The surface that this nanobody covered, on a WYL domain-containing protein from Bacteroidales, consisted mainly of β-strands and an adjoining loop, with exposed tyrosines lying among charged and aliphatic side chains. Nothing here rests on a binding experiment: every structure and every outcome was computed.

The target sequence was: MPLRRIVIKCTGEQPQYLRALPLHYSQEETEQHDGWSLFGYYLAPTNEFYRKILAPREFMEIVSPEEVRQEYAAILEKMLGQHR

The starting nanobody was: QVQLVESGGGLVQAGGSLRLSCAASGSIFSLYTLGWYRQAPGKERELVAAILPRGIAVYADSVKGRFTISRDNAKNTVYLQMNSLKPEDTAVYYCNFIGGRLGSGGKLEADYWGKGTPVTVSS

Predicted starting complex, target first:
């Protein structure tokens, strides 16, 4: 998959953790709100990247691009199916 | 509303170099990430390089080591130095604002695109 700008919505304590230890050297917090923030990244998404997004469970959401969001959603759907 | 004008494209032989420029107007340039994109006929537009407000540059693998993105905040201008050009680099090149630091309003890339600057690399 090519180089993309990836936007992640973070809730709970995740914005605090990301500010202390960025996931990638291109990390930029682009919006800060009460209870949630948006972070931008410039990278080609790999399984390593998806693993990092998965670890905080529901407290991180891929917002865009739609292609990356849907690829991650497919991973989550398969995992959900394995636990039914 | 932001406005961007690309320039510096042209016809060049493989192995040659070009330097693209992107002039911005009416904006707070220094707070935004800027990117260079390209679109070849029949292909989707792709991001080839981006430069963050702090000056960190990122590159697509296809251009890493050959292209260099830079910015001049005093002139509200971003550049793309393209070296060792290949026929595969043939495309219309576009610049755009992508995202900003906290305090910029968090604006994302709008649906607006300029005319771009065409680059043709002959074999």
């Amino acid at each position: 998959m090519p180089l993309r700008r990836i936007v992640i919505k973070c809730t709970g304590e995740q914005p605090q953790y990301l500010r202390a230890l960025p996931l990638h050297y291109s990390q930029e917090e682009t919006e800060q709100h009460d209870g949630w923030s948006l972070f931008g990244y410039y990278l080609a998404p790999t399984n390593e990247f998806y693993r990092k997004i998965l670890a905080p469970r529901e407290f991180m959401e891929i917002v865009s691009p739609e292609e990356v969001r849907q690829e991650y959603a497919a991973i989550l759907e398969k995992m959900l199916g394995q636990h039914r | 509303q932001v406005q961007l004008v690309e320039s510096g494209g042209g016809l060049v032989q493989a192995g040659g170099s070009l330097r693209l420029s992107c002039a911005a107007s009416g904006s707070i340039f220094s707070l935004y990430t800027l990117g260079w994109y390209r679109q070849a006929p029949g292909k989707e537009r792709e991001l080839v390089a981006a430069i963050l407000p702090r000056g960190i540059a990122v590159y697509a693998d296809s251009v890493k080591g050959r292209f260099t993105i830079s910015r001049d905040n005093a002139k509200n201008t971003v550049y793309l130095q393209m070296n060792s050009l290949k026929p595969e680099d043939t495309a219309v090149y576009y610049c755009n604002f992508i995202g900003g630091r906290l305090g910029s309003g968090g604006k994302l890339e709008a649906d607006y695109w300029g005319k771009g600057t065409p680059v043709t690399v002959s074999s």

Residues are numbered sequentially along each chain, without an antibody numbering scheme. Each design was made from the best one so far, called the parent, and was compared with it.

The first design carried T33L in CDR1, where the threonine had rested against target Y42. The mutation was predicted to weaken binding, and the starting nanobody remained the parent. No reliable model of the new complex emerged. Leucine is larger than threonine and lacks its hydroxyl, and either difference may have mattered.

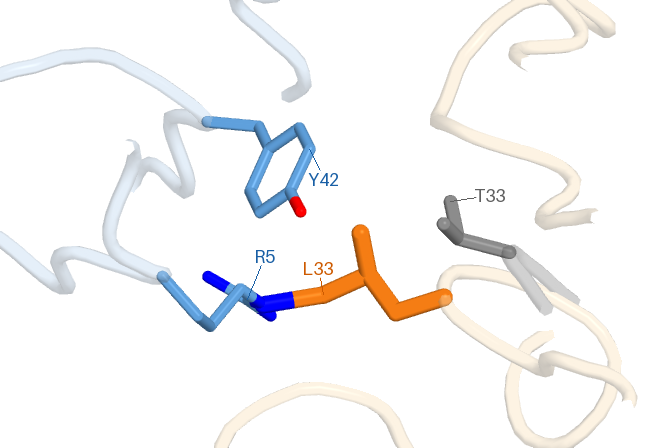
T33L is shown near target R5 and Y42, with the old side chain in gray, the new one in orange and target residues in blue. In every panel, a dashed line is a polar contact in that particular model; a bond that most other predictions lack is treated as absent in the text.

A57N+G100L changed two small residues: A57 in CDR2 had grazed target Y25, and G100 in CDR3 had grazed target T30. The pair was computed to be unfavorable and was dropped. The nanobody's placement became uncertain, and neither mutation could be singled out as the cause.

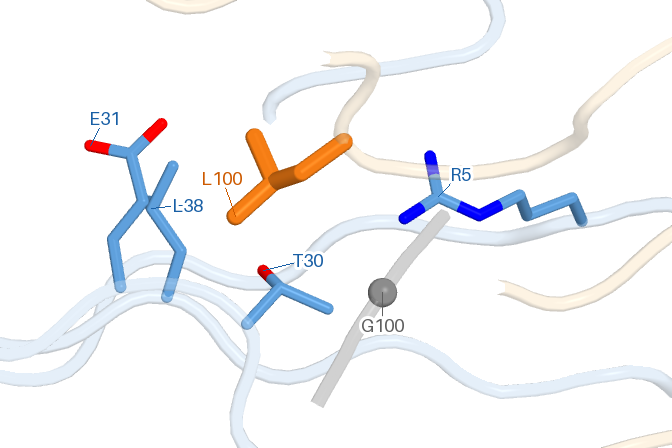
G100L is laid onto the parent's pose beside target R5, T30, E31 and L38.

In A50Y+V58M, both mutations fell in CDR2. A50 had only just reached target Y42, while V58 had sat against target Y25 and Y42. The modelled interaction got weaker, so the parent stayed. The new contacts could not be read with confidence, but two larger side chains may have crowded the tyrosines.

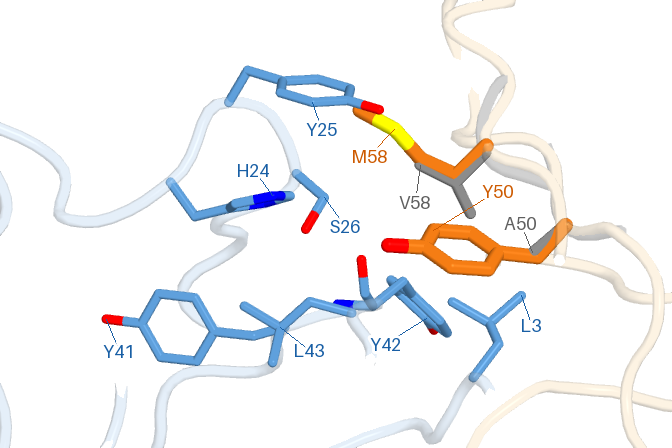
A50Y+V58M is overlaid on the parent's pose, among target residues including L3, Y25 and Y42.

A50G+G100N revisited two marginal contacts, those of binder A50 with target Y42 and binder G100 with target T30. It was predicted to strengthen binding and became the parent. The nanobody shifted on the target, with G50 still scarcely touching Y42. N100 hydrogen-bonded to target R5 and lay against target T30, with which it also made a backbone hydrogen bond. Elsewhere, binder L34 gained a backbone hydrogen bond to target Y42, and framework L47 gained contact with target R4 and Y42. Removing a methyl group may have let the nanobody settle while the asparagine added polar contacts, but the two effects were not separated.

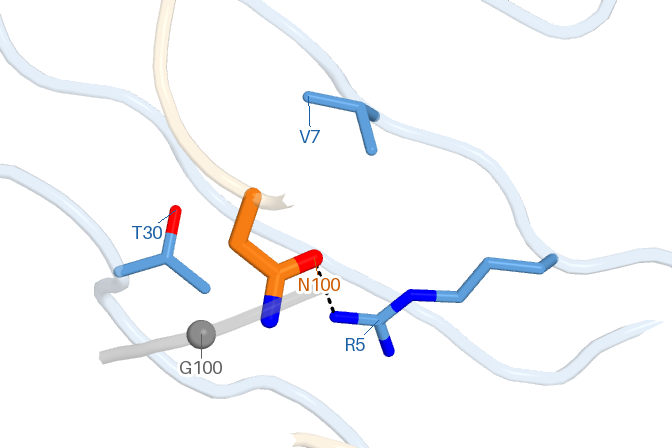
G100N is shown with target R5, V7 and T30, with the old binder laid onto the new pose.

From this parent came T33D+A57Y. In the shifted pose, binder T33 had touched target R5 and Y42 and hydrogen-bonded to the arginine, while A57 had still skimmed target Y25. The design was expected to reduce affinity sharply and was discarded. An aspartate near an arginine might suggest a salt bridge, but there was no dependable structure to show one, and either mutation could have caused the loss.

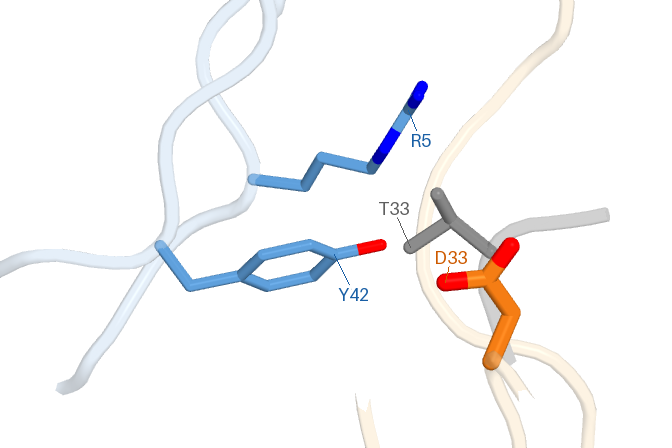
T33D is shown beside target R5 and Y42.

R101Q replaced a CDR3 arginine that had lain against target E31. It was predicted to be very damaging and was not kept. Although the complex could not be modelled reliably, a plausible reason was the loss of a positive charge next to the glutamate.

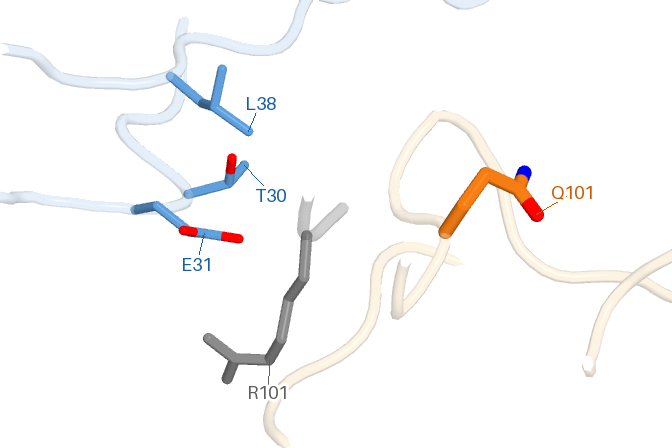
R101Q is placed on the parent's pose near target T30, E31 and L38.

G50R+L52E put two charges into CDR2, where G50 had bordered target Y42 and L52 had nestled against target S26, E28 and Y42. The modelled interaction became much weaker, with no clear binding mode, and the parent was retained. Arginine may have been too large for the glycine's place, and glutamate may have been repelled by target E28.

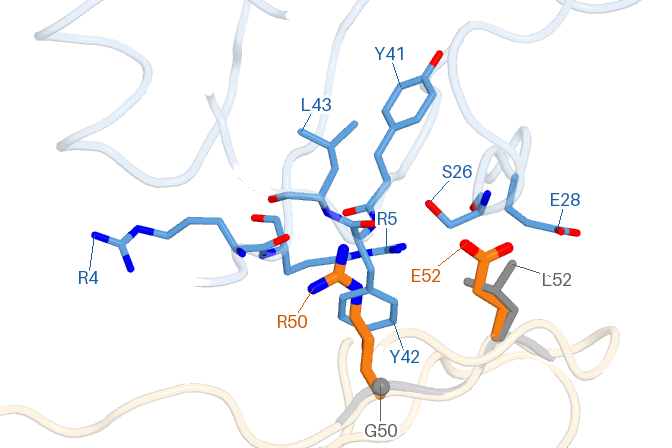
G50R+L52E is superimposed on the parent's pose, with target residues including R5, S26, E28 and Y42.

A57Y was then made alone, at the CDR2 alanine that had brushed target Y25. It was computed to be strongly unfavorable and was rejected. No trustworthy pose was obtained, and the alanine's faint contact did not explain so large an effect. Because A57Y was enough to cause a large loss, the earlier T33D+A57Y result said little about aspartate at position 33.

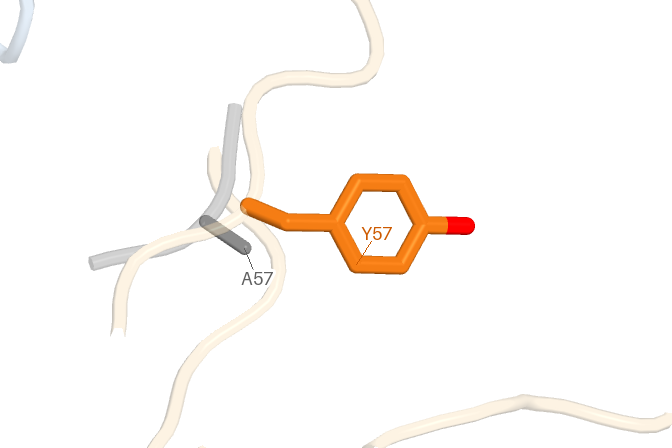
A57Y is shown with no target residue close enough to be drawn.

Y59R exchanged a CDR2 tyrosine that had made only glancing contact with target L3. The mutation was predicted to weaken binding greatly and was set aside. The pose was left uncertain, and the contacts offered no clear explanation. The ring may have supported the nanobody's own structure.

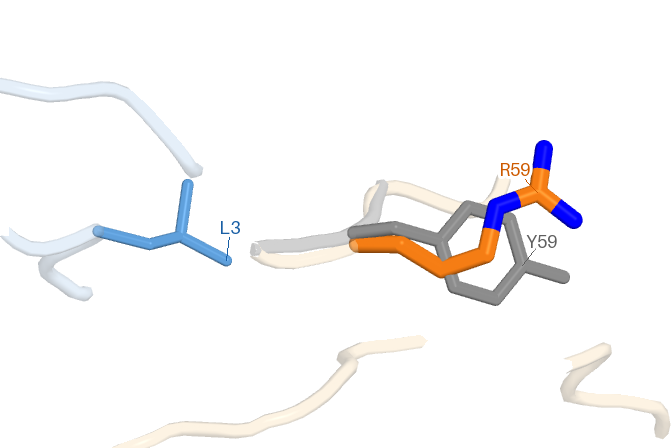
Y59R is laid onto the parent's pose next to target L3.

R101L placed a hydrophobic residue where the binder's arginine had met target E31. It was expected to reduce affinity severely, so the arginine stayed. No convincing complex was found. With polar glutamine and nonpolar leucine both faring badly, the arginine's charge or shape seemed to matter.

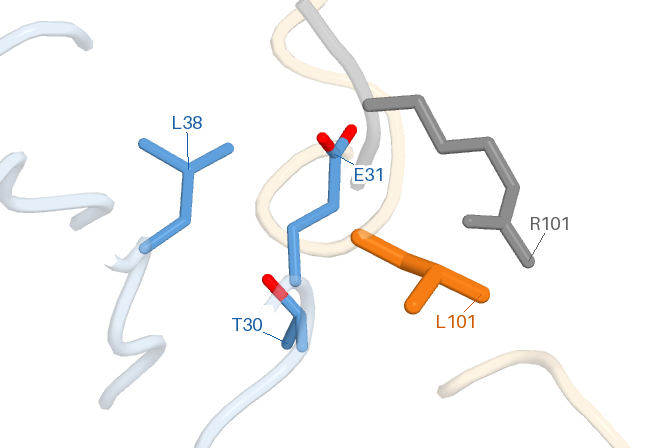
R101L is overlaid on the parent's pose with target T30, E31 and L38.

N100T altered the CDR3 asparagine that had hydrogen-bonded to target R5 and, through the backbone, to target T30. The modelled interaction got far weaker, and N100 was kept. The new geometry was unresolved. Threonine can also form hydrogen bonds, but its shorter reach and β-branching may have suited this stretch of the loop poorly.

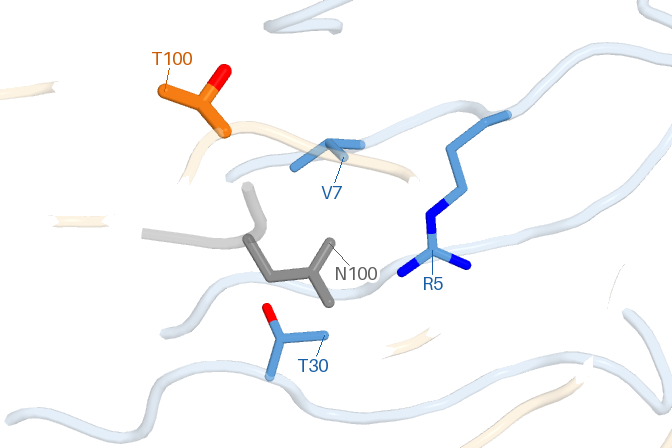
N100T is set on the parent's pose near target R5, V7 and T30.

I56N+I98L replaced two isoleucines: I56 in CDR2 had leaned on target Y25, and I98 in CDR3 on target R5 and Y42. The combination was predicted to be highly damaging and went no further. It gave no secure placement. Losing hydrophobic cover on Y25 was one possible cause, and the altered branching at binder position 98 was another.

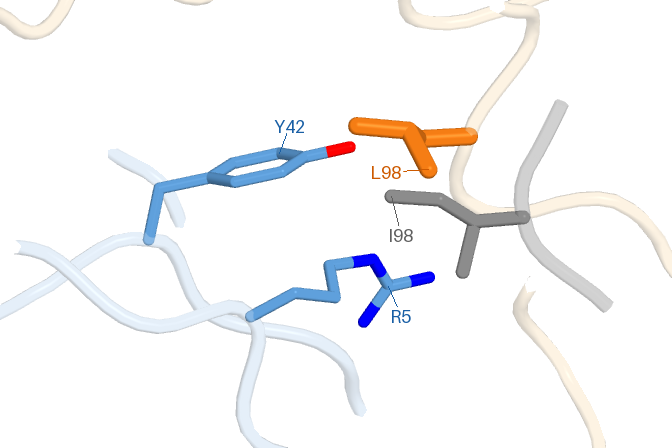
I98L is shown with target R5 and Y42.

G50R+L108V changed the glycine at the fringe of target Y42 and a CDR3 leucine that had contacted target V7 and V63. It was computed to be very unfavorable, leaving the parent in place. No new contacts could be assigned. Valine may have fallen short of the hydrophobic patch, although G50R, now present in two heavy losses, was also suspect.

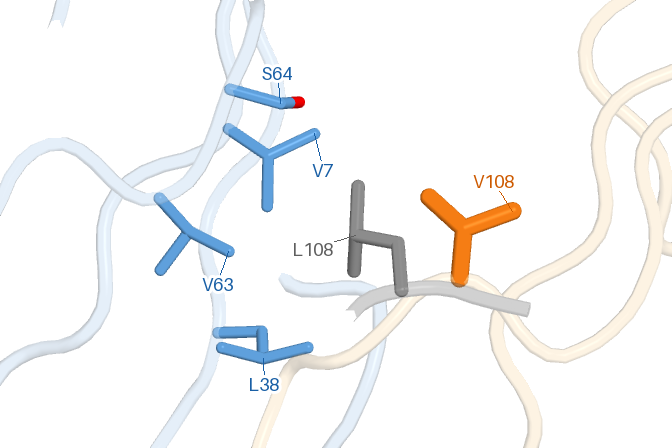
L108V is laid onto the parent's pose among target V7, L38, V63 and S64.

G50N+R101K altered the same glycine near target Y42, together with the arginine that had touched target E31. The pair was predicted to weaken binding substantially and was dropped, with its binding mode undetermined. Lysine preserved the positive charge, so charge alone may have been insufficient at position 101, or asparagine may have been too large at position 50.

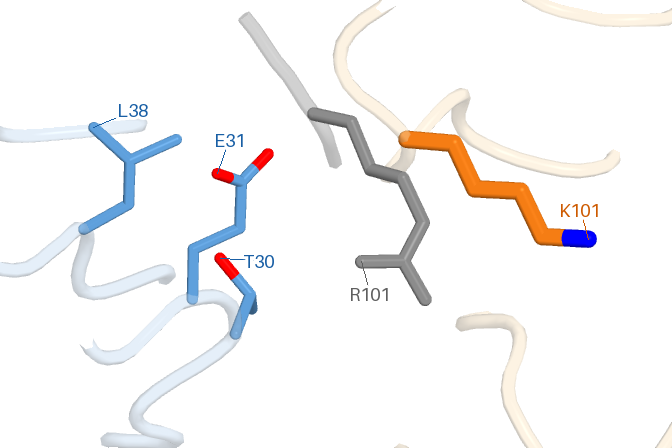
R101K is superimposed on the parent's pose beside target T30, E31 and L38.

I98E introduced an acid where the CDR3 isoleucine had pressed against target R5 and Y42. It was expected to enhance affinity greatly, and this design became the parent. E98 kept both contacts and added a hydrogen bond to Y42. Binder T33 gained a hydrogen bond to target E28, and binder L102 and L108 gained contact with target V63 and S64, respectively. Binder N100 lost its hydrogen bond to target R5, which suggested that this bond was dispensable. Glutamate may have suited the nearby positive charge, though no salt bridge was seen. Removing a branched side chain may also have let the surrounding interface fit better.

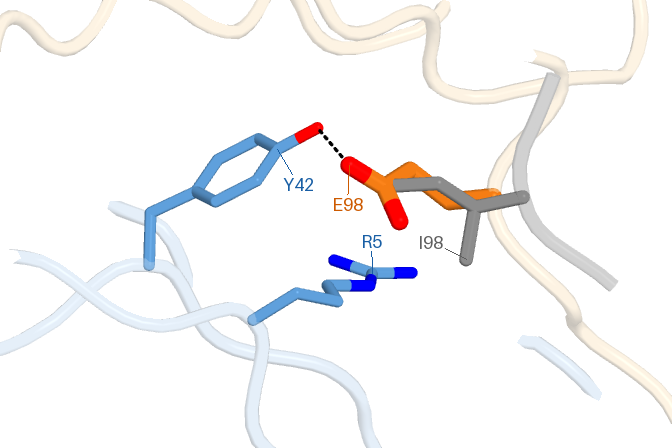
I98E is shown next to target R5 and Y42.

V58A+L102Q was built on that parent. V58 in CDR2 had contacted target L3, Y25 and Y42. L102 in CDR3 had lain among target K9, W36, L38 and V63, with a backbone hydrogen bond to target E31. The modelled interaction grew much weaker, and both mutations were abandoned. No reliable arrangement was found, but shrinking one side chain and making the other polar probably cost hydrophobic contact at one or both patches.

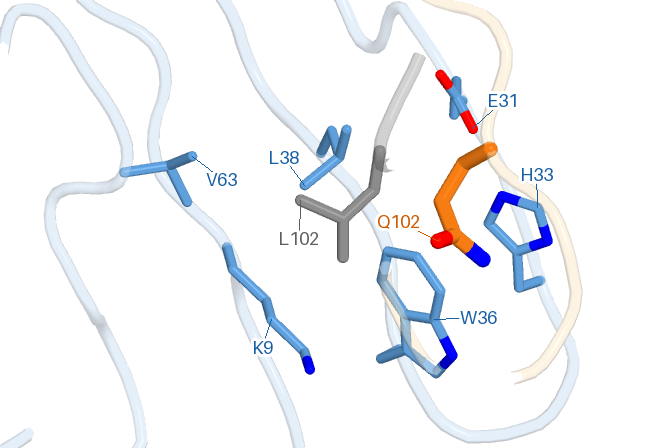
L102Q is shown among target residues including K9, W36, L38 and V63.

Y59F+N100P+L102Y changed the tyrosine at the edge of target L3, the asparagine with a backbone hydrogen bond to target T30, and the leucine in the patch around target W36. The design was computed to be strongly unfavorable and was not carried forward. Its pose was uncertain. Proline restricts the backbone and removes its amide hydrogen, and tyrosine may have overfilled the leucine's site, but no single mutation could be blamed.

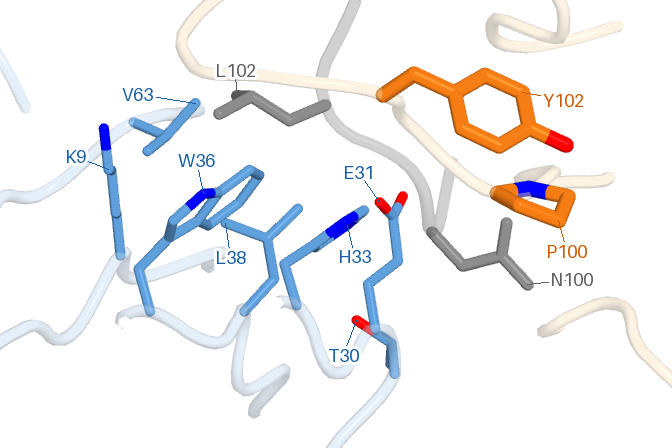
N100P+L102Y is shown with target residues including T30, E31, W36 and L38.

G35K+I51V involved a CDR1 glycine and a CDR2 isoleucine, each of which had only lightly touched target Y42. It was predicted to be severely damaging, and the parent stood. The nanobody could not be placed with confidence. Fitting a long, charged lysine into a glycine's space seemed the likelier problem, though it was not tested alone.

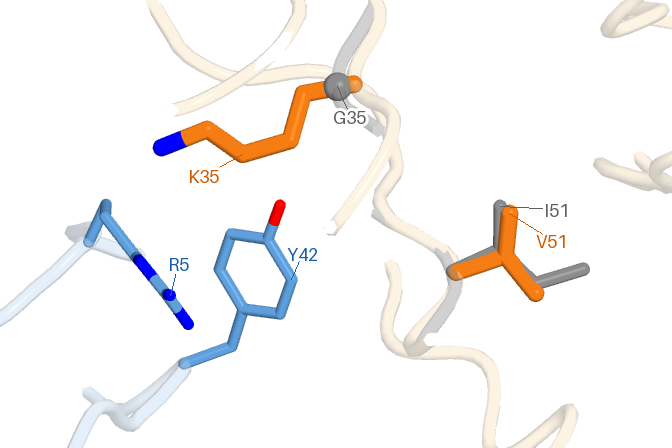
G35K+I51V is overlaid on the parent's pose near target R5 and Y42.

I28T+P53V+E98A spanned all three CDRs. Binder I28 had made no lasting contact with the target, P53 had rested on target E28, and E98 had touched target R5 and Y42, hydrogen-bonding to the latter. The design was predicted to strengthen binding and replaced the parent. Binder T28 also made no steady contact, while V53 kept the contact with target E28 and added a backbone hydrogen bond to it. A98 touched only target R5, and binder L108 lost contact with target S64. Replacing proline frees a backbone amide, which may explain the new bond and perhaps the gain, though no mutation was isolated. In this combination, glutamate at position 98 was not required.

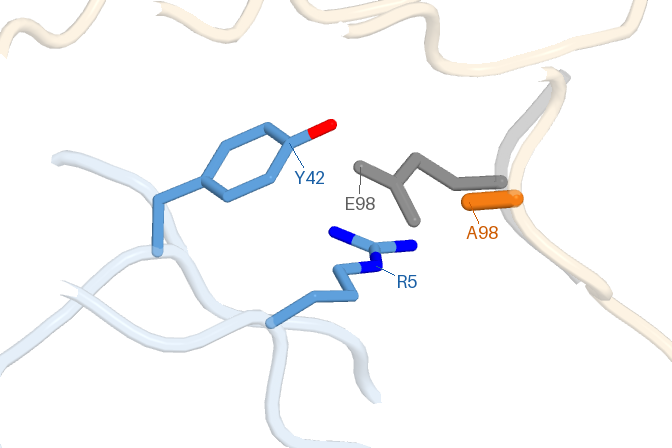
E98A is shown beside target R5 and Y42.

That design was the best overall. It carried I28T+A50G+P53V+I98A+G100N relative to the starting nanobody, was predicted to bind far more strongly, and had a confidently modelled interface.

Its sequence was: QVQLVESGGGLVQAGGSLRLSCAASGSTFSLYTLGWYRQAPGKERELVAGILVRGIAVYADSVKGRFTISRDNAKNTVYLQMNSLKPEDTAVYYCNFAGNRLGSGGKLEADYWGKGTPVTVSS

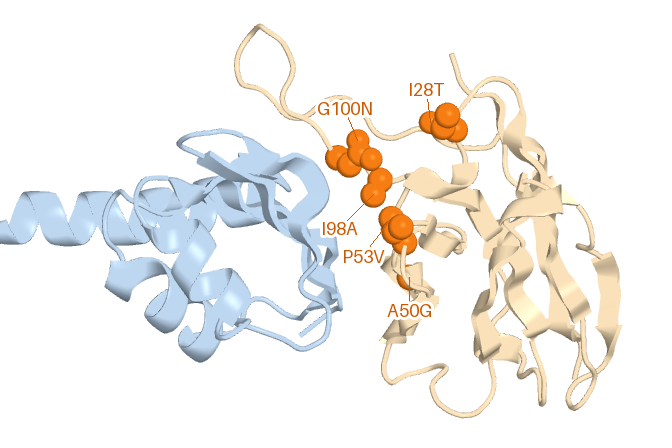
The whole final complex is shown with the target in pale blue, the binder in pale orange and the side chains that differ from the start as orange spheres.

The predictions favored a binder that covered two parts of this target with medium-sized aliphatic side chains. Binder L47, L52, I56 and V58 covered the region of target L3, Y25 and Y42, while binder L102 and L108 covered the region of target V7, W36, L38 and V63. Support for these residues came from their contacts and from combined mutations, since none was changed alone.

The favored polar contacts ran along the target's strands. Binder T33 hydrogen-bonded to target E28, and backbone hydrogen bonds joined binder L34, V53, N100 and L102 to target Y42, E28, T30 and E31, respectively. Single mutations supported threonine over leucine at binder position 33, asparagine over threonine at 100, and arginine over glutamine or leucine at 101. At position 98, facing target R5, glutamate was much preferred to isoleucine, and alanine served in the best combination.

The predictions disfavored designs that shortened the aliphatic contacts at binder positions 52, 56, 58, 102 and 108 or made them polar. They also argued against treating lightly touching positions as free space: the favored binder kept its tyrosine at 59 and stayed small at 35, 50 and 57, with glycine at the first two and alanine at the third.